Nanobody design against a bacterial PglD N-terminal domain-containing protein

Target sequence: MNKINIVICGISDAAEIFYLATIESGLIVAGVVDDSMAGKKWLNFPVNEVASLKDNTKYDFIIIGDIDNCYELAKQLSDLSISDDMYQVCTGLTD

Starting nanobody sequence: QVQLQESGGGLVQAGGSLRLSCAASGRTADANVIGWFRQAPGKEREFVAAIRIISGGTYDADSVKGRFAISRDNAKNTVYLQMNSLKPEDTAVYYCAAVHIRISYEPLLQYLYWGQGTQVTVSS

Folding the sequences together gives this model.
Amino acid sequence: MNKINIVICGISDAAEIFYLATIESGLIVAGVVDDSMAGKKWLNFPVNEVASLKDNTKYDFIIIGDIDNCYELAKQLSDLSISDDMYQVCTGLTD
Amino acid sequence: QVQLQESGGGLVQAGGSLRLSCAASGRTADANVIGWFRQAPGKEREFVAAIRIISGGTYDADSVKGRFAISRDNAKNTVYLQMNSLKPEDTAVYYCAAVHIRISYEPLLQYLYWGQGTQVTVSS
Repeated sequence: MNKINIVICGISDAAEIFYLATIESGLIVAGVVDDSMAGKKWLNFPVNEVASLKDNTKYDFIIIGDIDNCYELAKQLSDLSISDDMYQVCTGLTD
Repeated sequence: QVQLQESGGGLVQAGGSLRLSCAASGRTADANVIGWFRQAPGKEREFVAAIRIISGGTYDADSVKGRFAISRDNAKNTVYLQMNSLKPEDTAVYYCAAVHIRISYEPLLQYLYWGQGTQVTVSS
């Protein structure tokens, strides 16, 4: 059985709860990207620039961890030609 | 229909204690993680604490570590936030949040559900 690899894009107050939900779901966090934290560590992950996702394809899906800026991050991912089926813009609302 | 319902807020003196409850129903009963956030007037929302529903692992923000404890009643789909040694700086609206991450046939689905909030006021 192949493991599902997730990159967390965007670090905010919500990113930790998304990280916890990812691992509780049995998914693997393969990386963390955030332009403001690039070069630092977050939860013991090295943080890379968002643009690094263009050249690194060793992930299956992206979780947007910064819900307040999720539309801006989604646009940034789209500008890098990352398919919109790789991520969902989270609004923090229910039906 | 309300899926996350907070209760237990109120007015308390500094040094006192309160216990908040978050009852999860409907789609939120299947959440992977339930946690608490708070927002004081004029401030940004901040993470407070979270619990992983199946594993039971708990996580606290540094600002509340040692004073607040998150827990879950296995039988009731209810998560609690025990708040001790309260300070005026803890005054805020406290929101329960539930996170649900699920792989589907198309994209990964991520959901964040919010409760309506409960006011906690700590007087000096």

The site centers on the target helix spanning Ala14 to Ser25, alongside a strand carrying Phe61 and Ile63 and the C-terminal stretch from Asp85 to Asp95. The nanobody's CDR1, CDR2 and framework meet the helix, while CDR3 extends from it to the strand and beyond. Numbering is sequential along each chain, with no antibody scheme applied.

All structures and binding outcomes here are computational estimates, and none has been measured. Each round is compared with the baseline, the best design so far.

Round 1. The binder changes p.Arg52Tyr in CDR2 and p.Tyr113His in CDR3 together score below the baseline. Arg52 lies against target Ile23 and forms a salt bridge with Glu24, whereas tyrosine rests on Leu20 and Glu24 with no charge to pair. His113 only grazes the target's tail. The lost bridge is a plausible cause, though neither change is isolated.

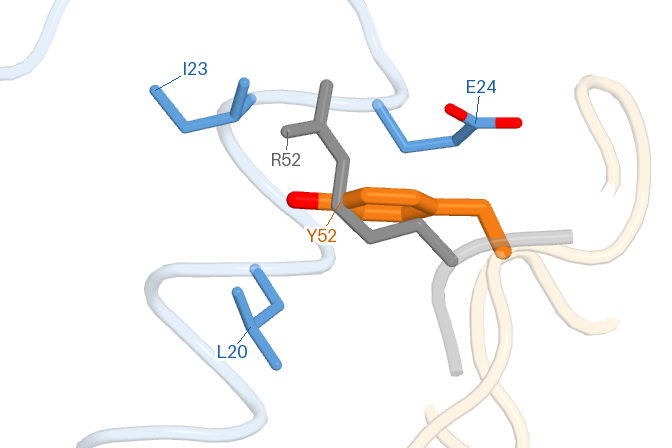
Binder change p.Arg52Tyr near target Leu20, Ile23 and Glu24, with the old side chain gray, the new one orange and target residues blue. Each close-up shows one of several predicted models, with close polar atoms joined by dashes; the text follows the consensus of the predictions, so the two can differ.

Round 2. With p.Val33Asn in CDR1, predicted binding is far weaker. Valine sits against target Ile17, Leu20 and Ala21, a nonpolar face of the helix. The asparagine variant cannot be placed with confidence, so its contacts are unknown, but a polar amide probably suits this surface poorly.

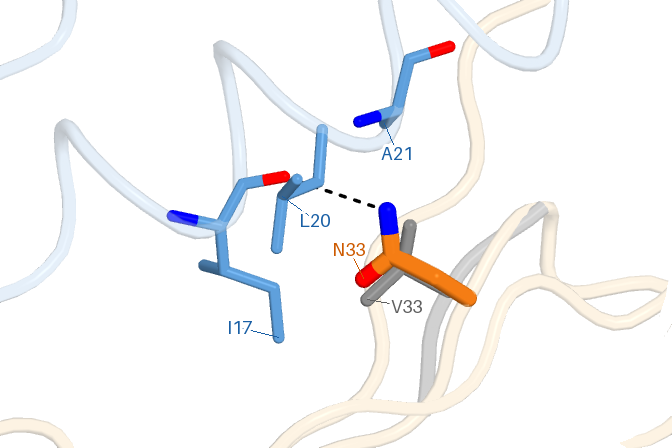
Binder change p.Val33Asn near target Ile17, Leu20 and Ala21.

Round 3. The pair p.Tyr59Phe in CDR2 and p.Leu112Ile in CDR3 is superior by the score and becomes the baseline. Binder residue 59 still touches target Leu20, now without a hydroxyl, and residue 112 still touches Phe18 and Ile67. Nearby, binder Ile101 gains target Ile63, and binder Tyr113 gains target Leu93. A closer nonpolar fit may be responsible, but neither change can be credited alone.

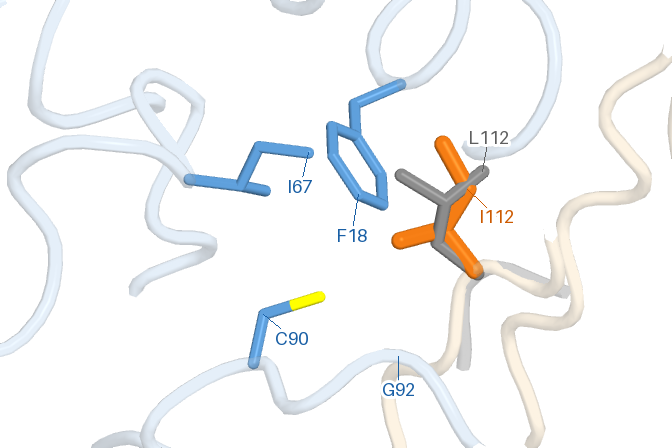
Binder change p.Leu112Ile near target Phe18, Ile67, Cys90 and Gly92.

Round 4. The CDR1 change p.Gly35Thr scores far below the baseline. Glycine scarcely meets target Ile17, while threonine presses against it. Binder Phe47 also gains Ile17, but binder Val33 and Ala50 lose it, and binder Phe37 loses target Ala14. Glycine apparently leaves room that Ile17 needs to settle among its neighbors.

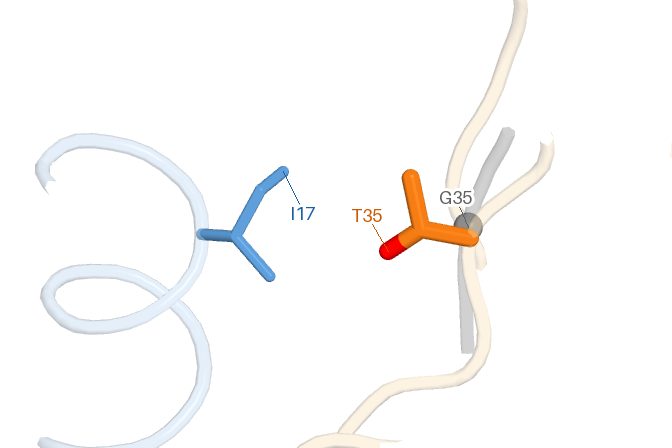
Binder change p.Gly35Thr beside target Ile17.

Round 5. Combining p.Phe59Lys with p.Ala97Lys in CDR3 makes predicted binding much weaker. Binder Lys59 keeps target Leu20 and adds a salt bridge to Glu16. Binder Lys97 brings a long, charged side chain against target Ile17, which alanine only brushes, and binder Ala50 loses Ile17. Crowding there could outweigh the new bridge, although the two effects cannot be separated.

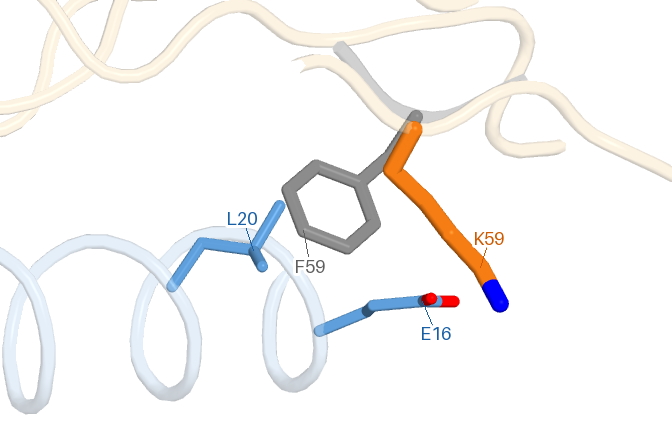
Binder change p.Phe59Lys near target Glu16 and Leu20.

Round 6. In CDR3, p.Ile101Leu is inferior by the score. Isoleucine contacts target Phe18, Ala21, Thr22 and Ile63, and its backbone hydrogen-bonds to Ser25. Leucine loses Phe18 and that bond. The two side chains are isomers, so the position of the branch seems to matter.

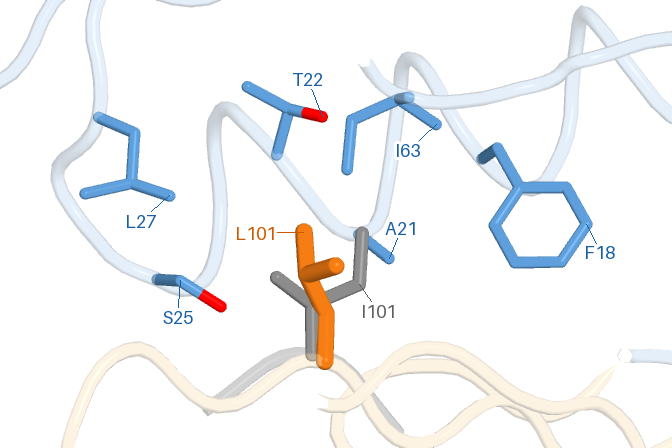
Binder change p.Ile101Leu near target Phe18, Ala21, Thr22, Ser25, Leu27 and Ile63.

Round 7. Predicted binding is stronger with p.Pro107Arg in CDR3, which joins the baseline. Both residues lie against target Asp85, and arginine forms no salt bridge there. Further along the loop, binder Gln110 and Ile112 gain target Leu93 as binder Tyr113 loses it, and binder Tyr111 gains target Gly92. A positive charge near an acid may help, as may releasing proline's constraint on the backbone.

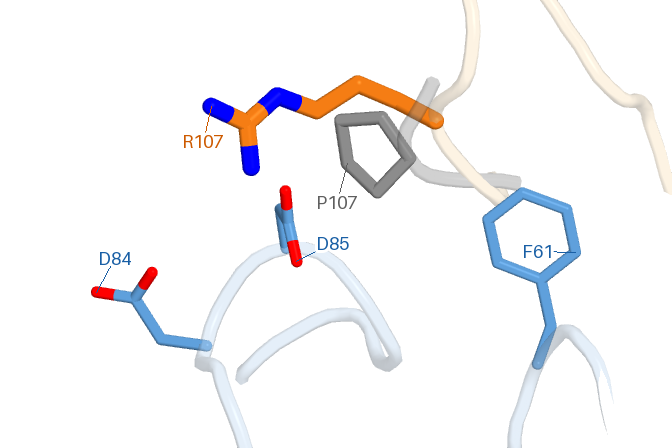
Binder change p.Pro107Arg near target Phe61, Asp84 and Asp85.

Round 8. Together, p.Arg52Val and p.Ile112Thr score far below the baseline. The short valine still touches target Glu24 but loses the salt bridge and Ile23, and binder Ile53 loses its backbone bond to Glu24. Binder Thr112 keeps target Phe18, trades packing on Leu93 for Ile67, and shifts its backbone bonding from Gly92 to Thr91 and Leu93. Either disturbance could contribute.

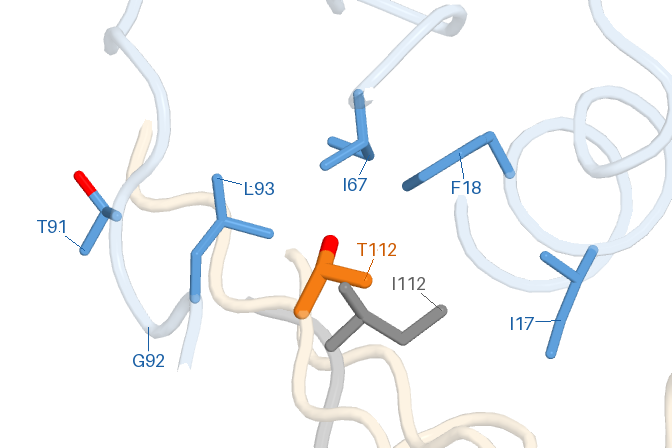
Binder change p.Ile112Thr near target Ile17, Phe18, Ile67, Thr91, Gly92 and Leu93.

Round 9. The CDR2 change p.Ile53Leu scores about level with the baseline and is not kept. Both residues hydrogen-bond to target Glu24 through the backbone, which likely explains why the swap matters so little.

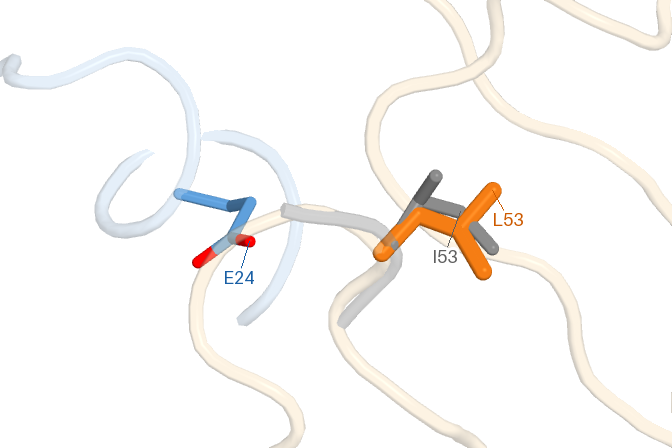
Binder change p.Ile53Leu beside target Glu24.

Round 10. With p.Ile103Phe in CDR3, predicted binding is essentially unchanged, and isoleucine stays. The ring keeps target Leu27 and Phe61 and also reaches Ile4. Elsewhere, binder Leu109 gains target Gln88, while binder Trp114 loses target Ile67. This hydrophobic patch appears to accept extra bulk without rewarding it.

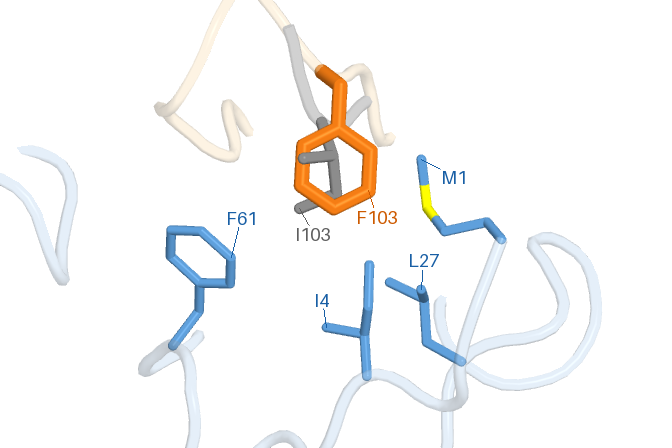
Binder change p.Ile103Phe near target Met1, Ile4, Leu27 and Phe61.

Round 11. The pair p.Arg52Lys and p.Ile101Glu is far inferior by the score. Lysine retains the positive charge but loses target Ile23 and the bridge to Glu24. Glutamate brings a carboxylate into a largely nonpolar site and loses target Phe18 and Ile63, while binder Gln110 loses its bond to the backbone of target Ile64. Both changes look costly, in unknown proportions.

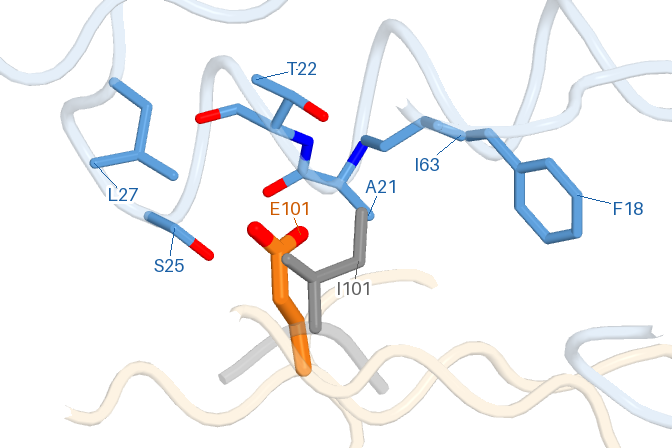
Binder change p.Ile101Glu near target Phe18, Ala21, Thr22, Ser25, Leu27 and Ile63.

Round 12. In CDR3, p.Tyr111Lys scores above the baseline and is carried forward. Tyrosine simply rests on target Gly92, whereas lysine hydrogen-bonds to the backbone of Gly92 and Asp95. Binder Ile112 exchanges packing on target Leu93 for a backbone bond with it, and binder Gln110 gains packing on target Gln88. A flexible, positive donor seems well matched to the backbone oxygens of this acidic tail.

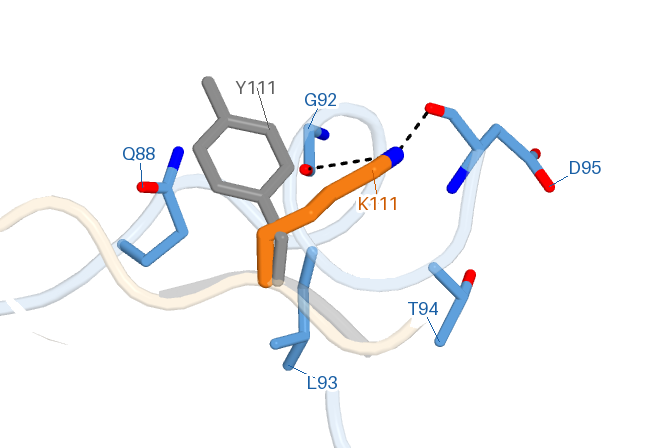
Binder change p.Tyr111Lys near target Gln88, Gly92, Leu93, Thr94 and Asp95.

Round 13. Repeated on the updated baseline, p.Ile101Leu again gives weaker predicted binding. This time the backbone bond to target Ser25 survives, but Phe18 is still lost, and binder Gln110 no longer packs against target Gln88 or Leu93. The missing Phe18 contact is common to both leucine variants, making it the likelier explanation.

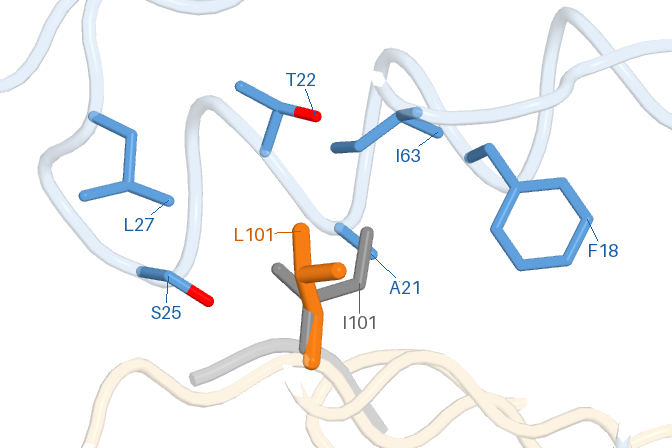
Binder change p.Ile101Leu near target Phe18, Ala21, Thr22, Ser25, Leu27 and Ile63.

Round 14. On its own, p.Arg52Phe scores far below the baseline. The ring covers target Leu20, Ile23 and Glu24 but cannot form the salt bridge, and hydrogen bonds from binder Ile53 and Ser55 to Glu24 also disappear. Arginine seems to anchor a polar network that added packing cannot replace. This fits the earlier changes here, all of which lose the bridge.

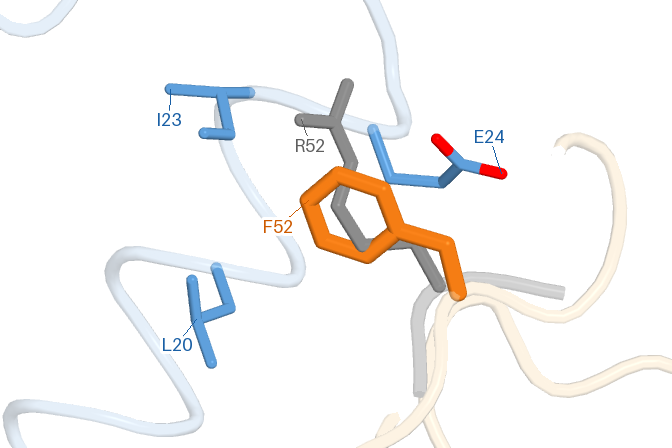
Binder change p.Arg52Phe near target Leu20, Ile23 and Glu24.

Round 15. Predicted binding is much weaker with p.Val33Phe. Phenylalanine touches the same target residues as valine, Ile17, Leu20 and Ala21, but its surroundings shift. Binder Phe37 loses target Asp13 and Ile17 while gaining Ile67, and binder Glu44 approaches the like-charged target Asp68. Taken with the asparagine result, this suggests that the position needs a side chain both small and nonpolar.

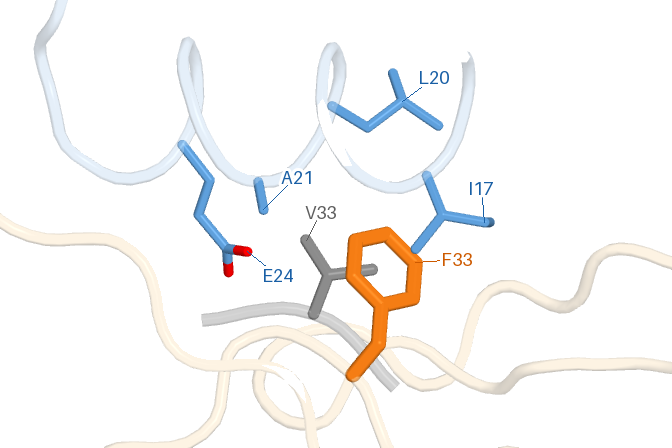
Binder change p.Val33Phe near target Ile17, Leu20, Ala21 and Glu24.

Round 16. The CDR3 change p.Leu108Asn is inferior by the score. Leucine lies across target Phe61 and Ile63, while asparagine keeps Phe61, loses Ile63 and gains a backbone bond to Gln88. Binder Ile101 also loses target Phe18 and Thr22. New polar contacts, including one from binder Tyr105 to target Asp60, apparently fail to repay the lost packing.

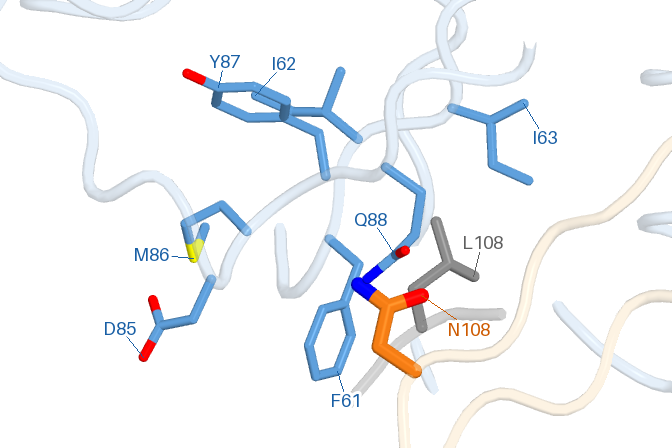
Binder change p.Leu108Asn near target Phe61, Ile63, Asp85 and Gln88.

Round 17. Made together, p.Ile53Asp and p.Lys111Phe score far below the baseline. Aspartate preserves the backbone bond to target Glu24 but places a negative charge near that acid. Phenylalanine gives up lysine's bonds to target Gly92 and Asp95 and only skims Phe18 and Gln88. That loss fits lysine's earlier benefit, though aspartate may share the cost.

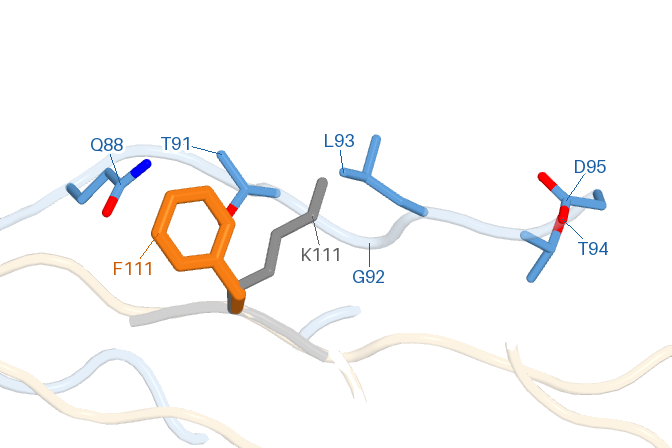
Binder change p.Lys111Phe near target Gln88, Gly92, Leu93 and Asp95.

Round 18. With p.Ile53Phe and the CDR3 change p.Leu109His, predicted binding is weaker. Binder residue 53 keeps its backbone bond to target Glu24, and residue 109 remains only loosely in touch with target Gln88. Binder Lys111 loses its bond to target Asp95, but the contacts at the changed positions do not explain the result.

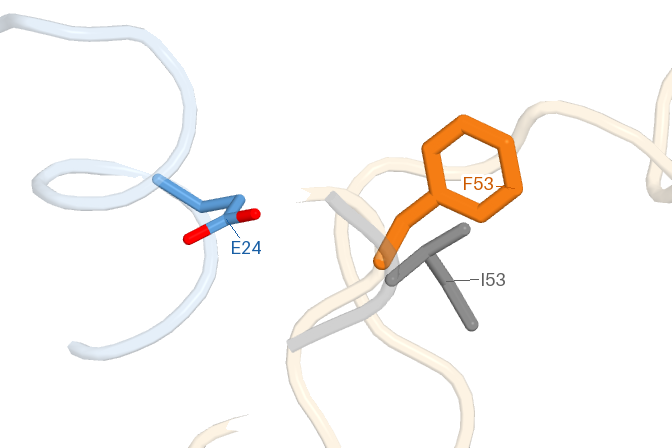
Binder change p.Ile53Phe beside target Glu24.

The best design is the baseline set in round 12, carrying p.Tyr59Phe, p.Pro107Arg, p.Tyr111Lys and p.Leu112Ile. It scores far above the starting nanobody, and its interface is predicted with confidence.

Final nanobody sequence: QVQLQESGGGLVQAGGSLRLSCAASGRTADANVIGWFRQAPGKEREFVAAIRIISGGTFDADSVKGRFAISRDNAKNTVYLQMNSLKPEDTAVYYCAAVHIRISYERLLQKIYWGQGTQVTVSS

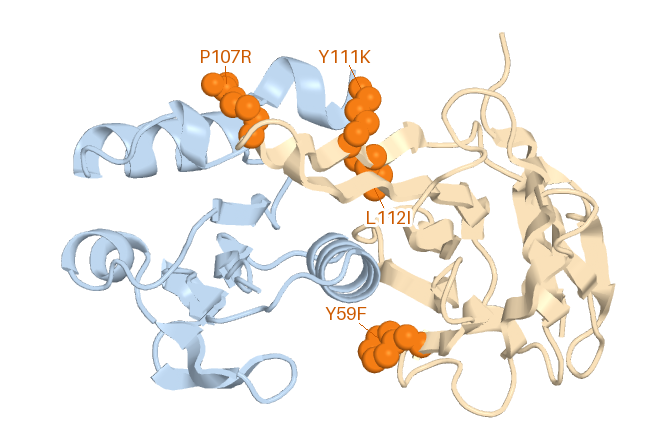
The final complex, with the target pale blue, the binder pale orange and side chains that differ from the start shown as orange spheres.

The predictions favor a close nonpolar fit along the target helix and strand. Around target Ile17, Leu20 and Ala21, that means a compact valine at binder position 33 and glycine at 35. Binder Ile101 links target Phe18 to Ile63, and binder Leu108 covers target Phe61 and Ile63. Binder Phe59 on target Leu20 and binder Ile112 on target Phe18 are favored as a pair.

At the acidic edges, the predictions favor binder Arg52 bridging to target Glu24, binder Arg107 beside target Asp85, and binder Lys111 bonding to the backbone of the target's tail. Binder position 53 tolerates leucine, and 103 tolerates phenylalanine, without a predicted gain. The changes to avoid are those that add bulk around target Ile17, put polar groups on the hydrophobic patches or break the salt bridge to target Glu24, even when they bring new contacts.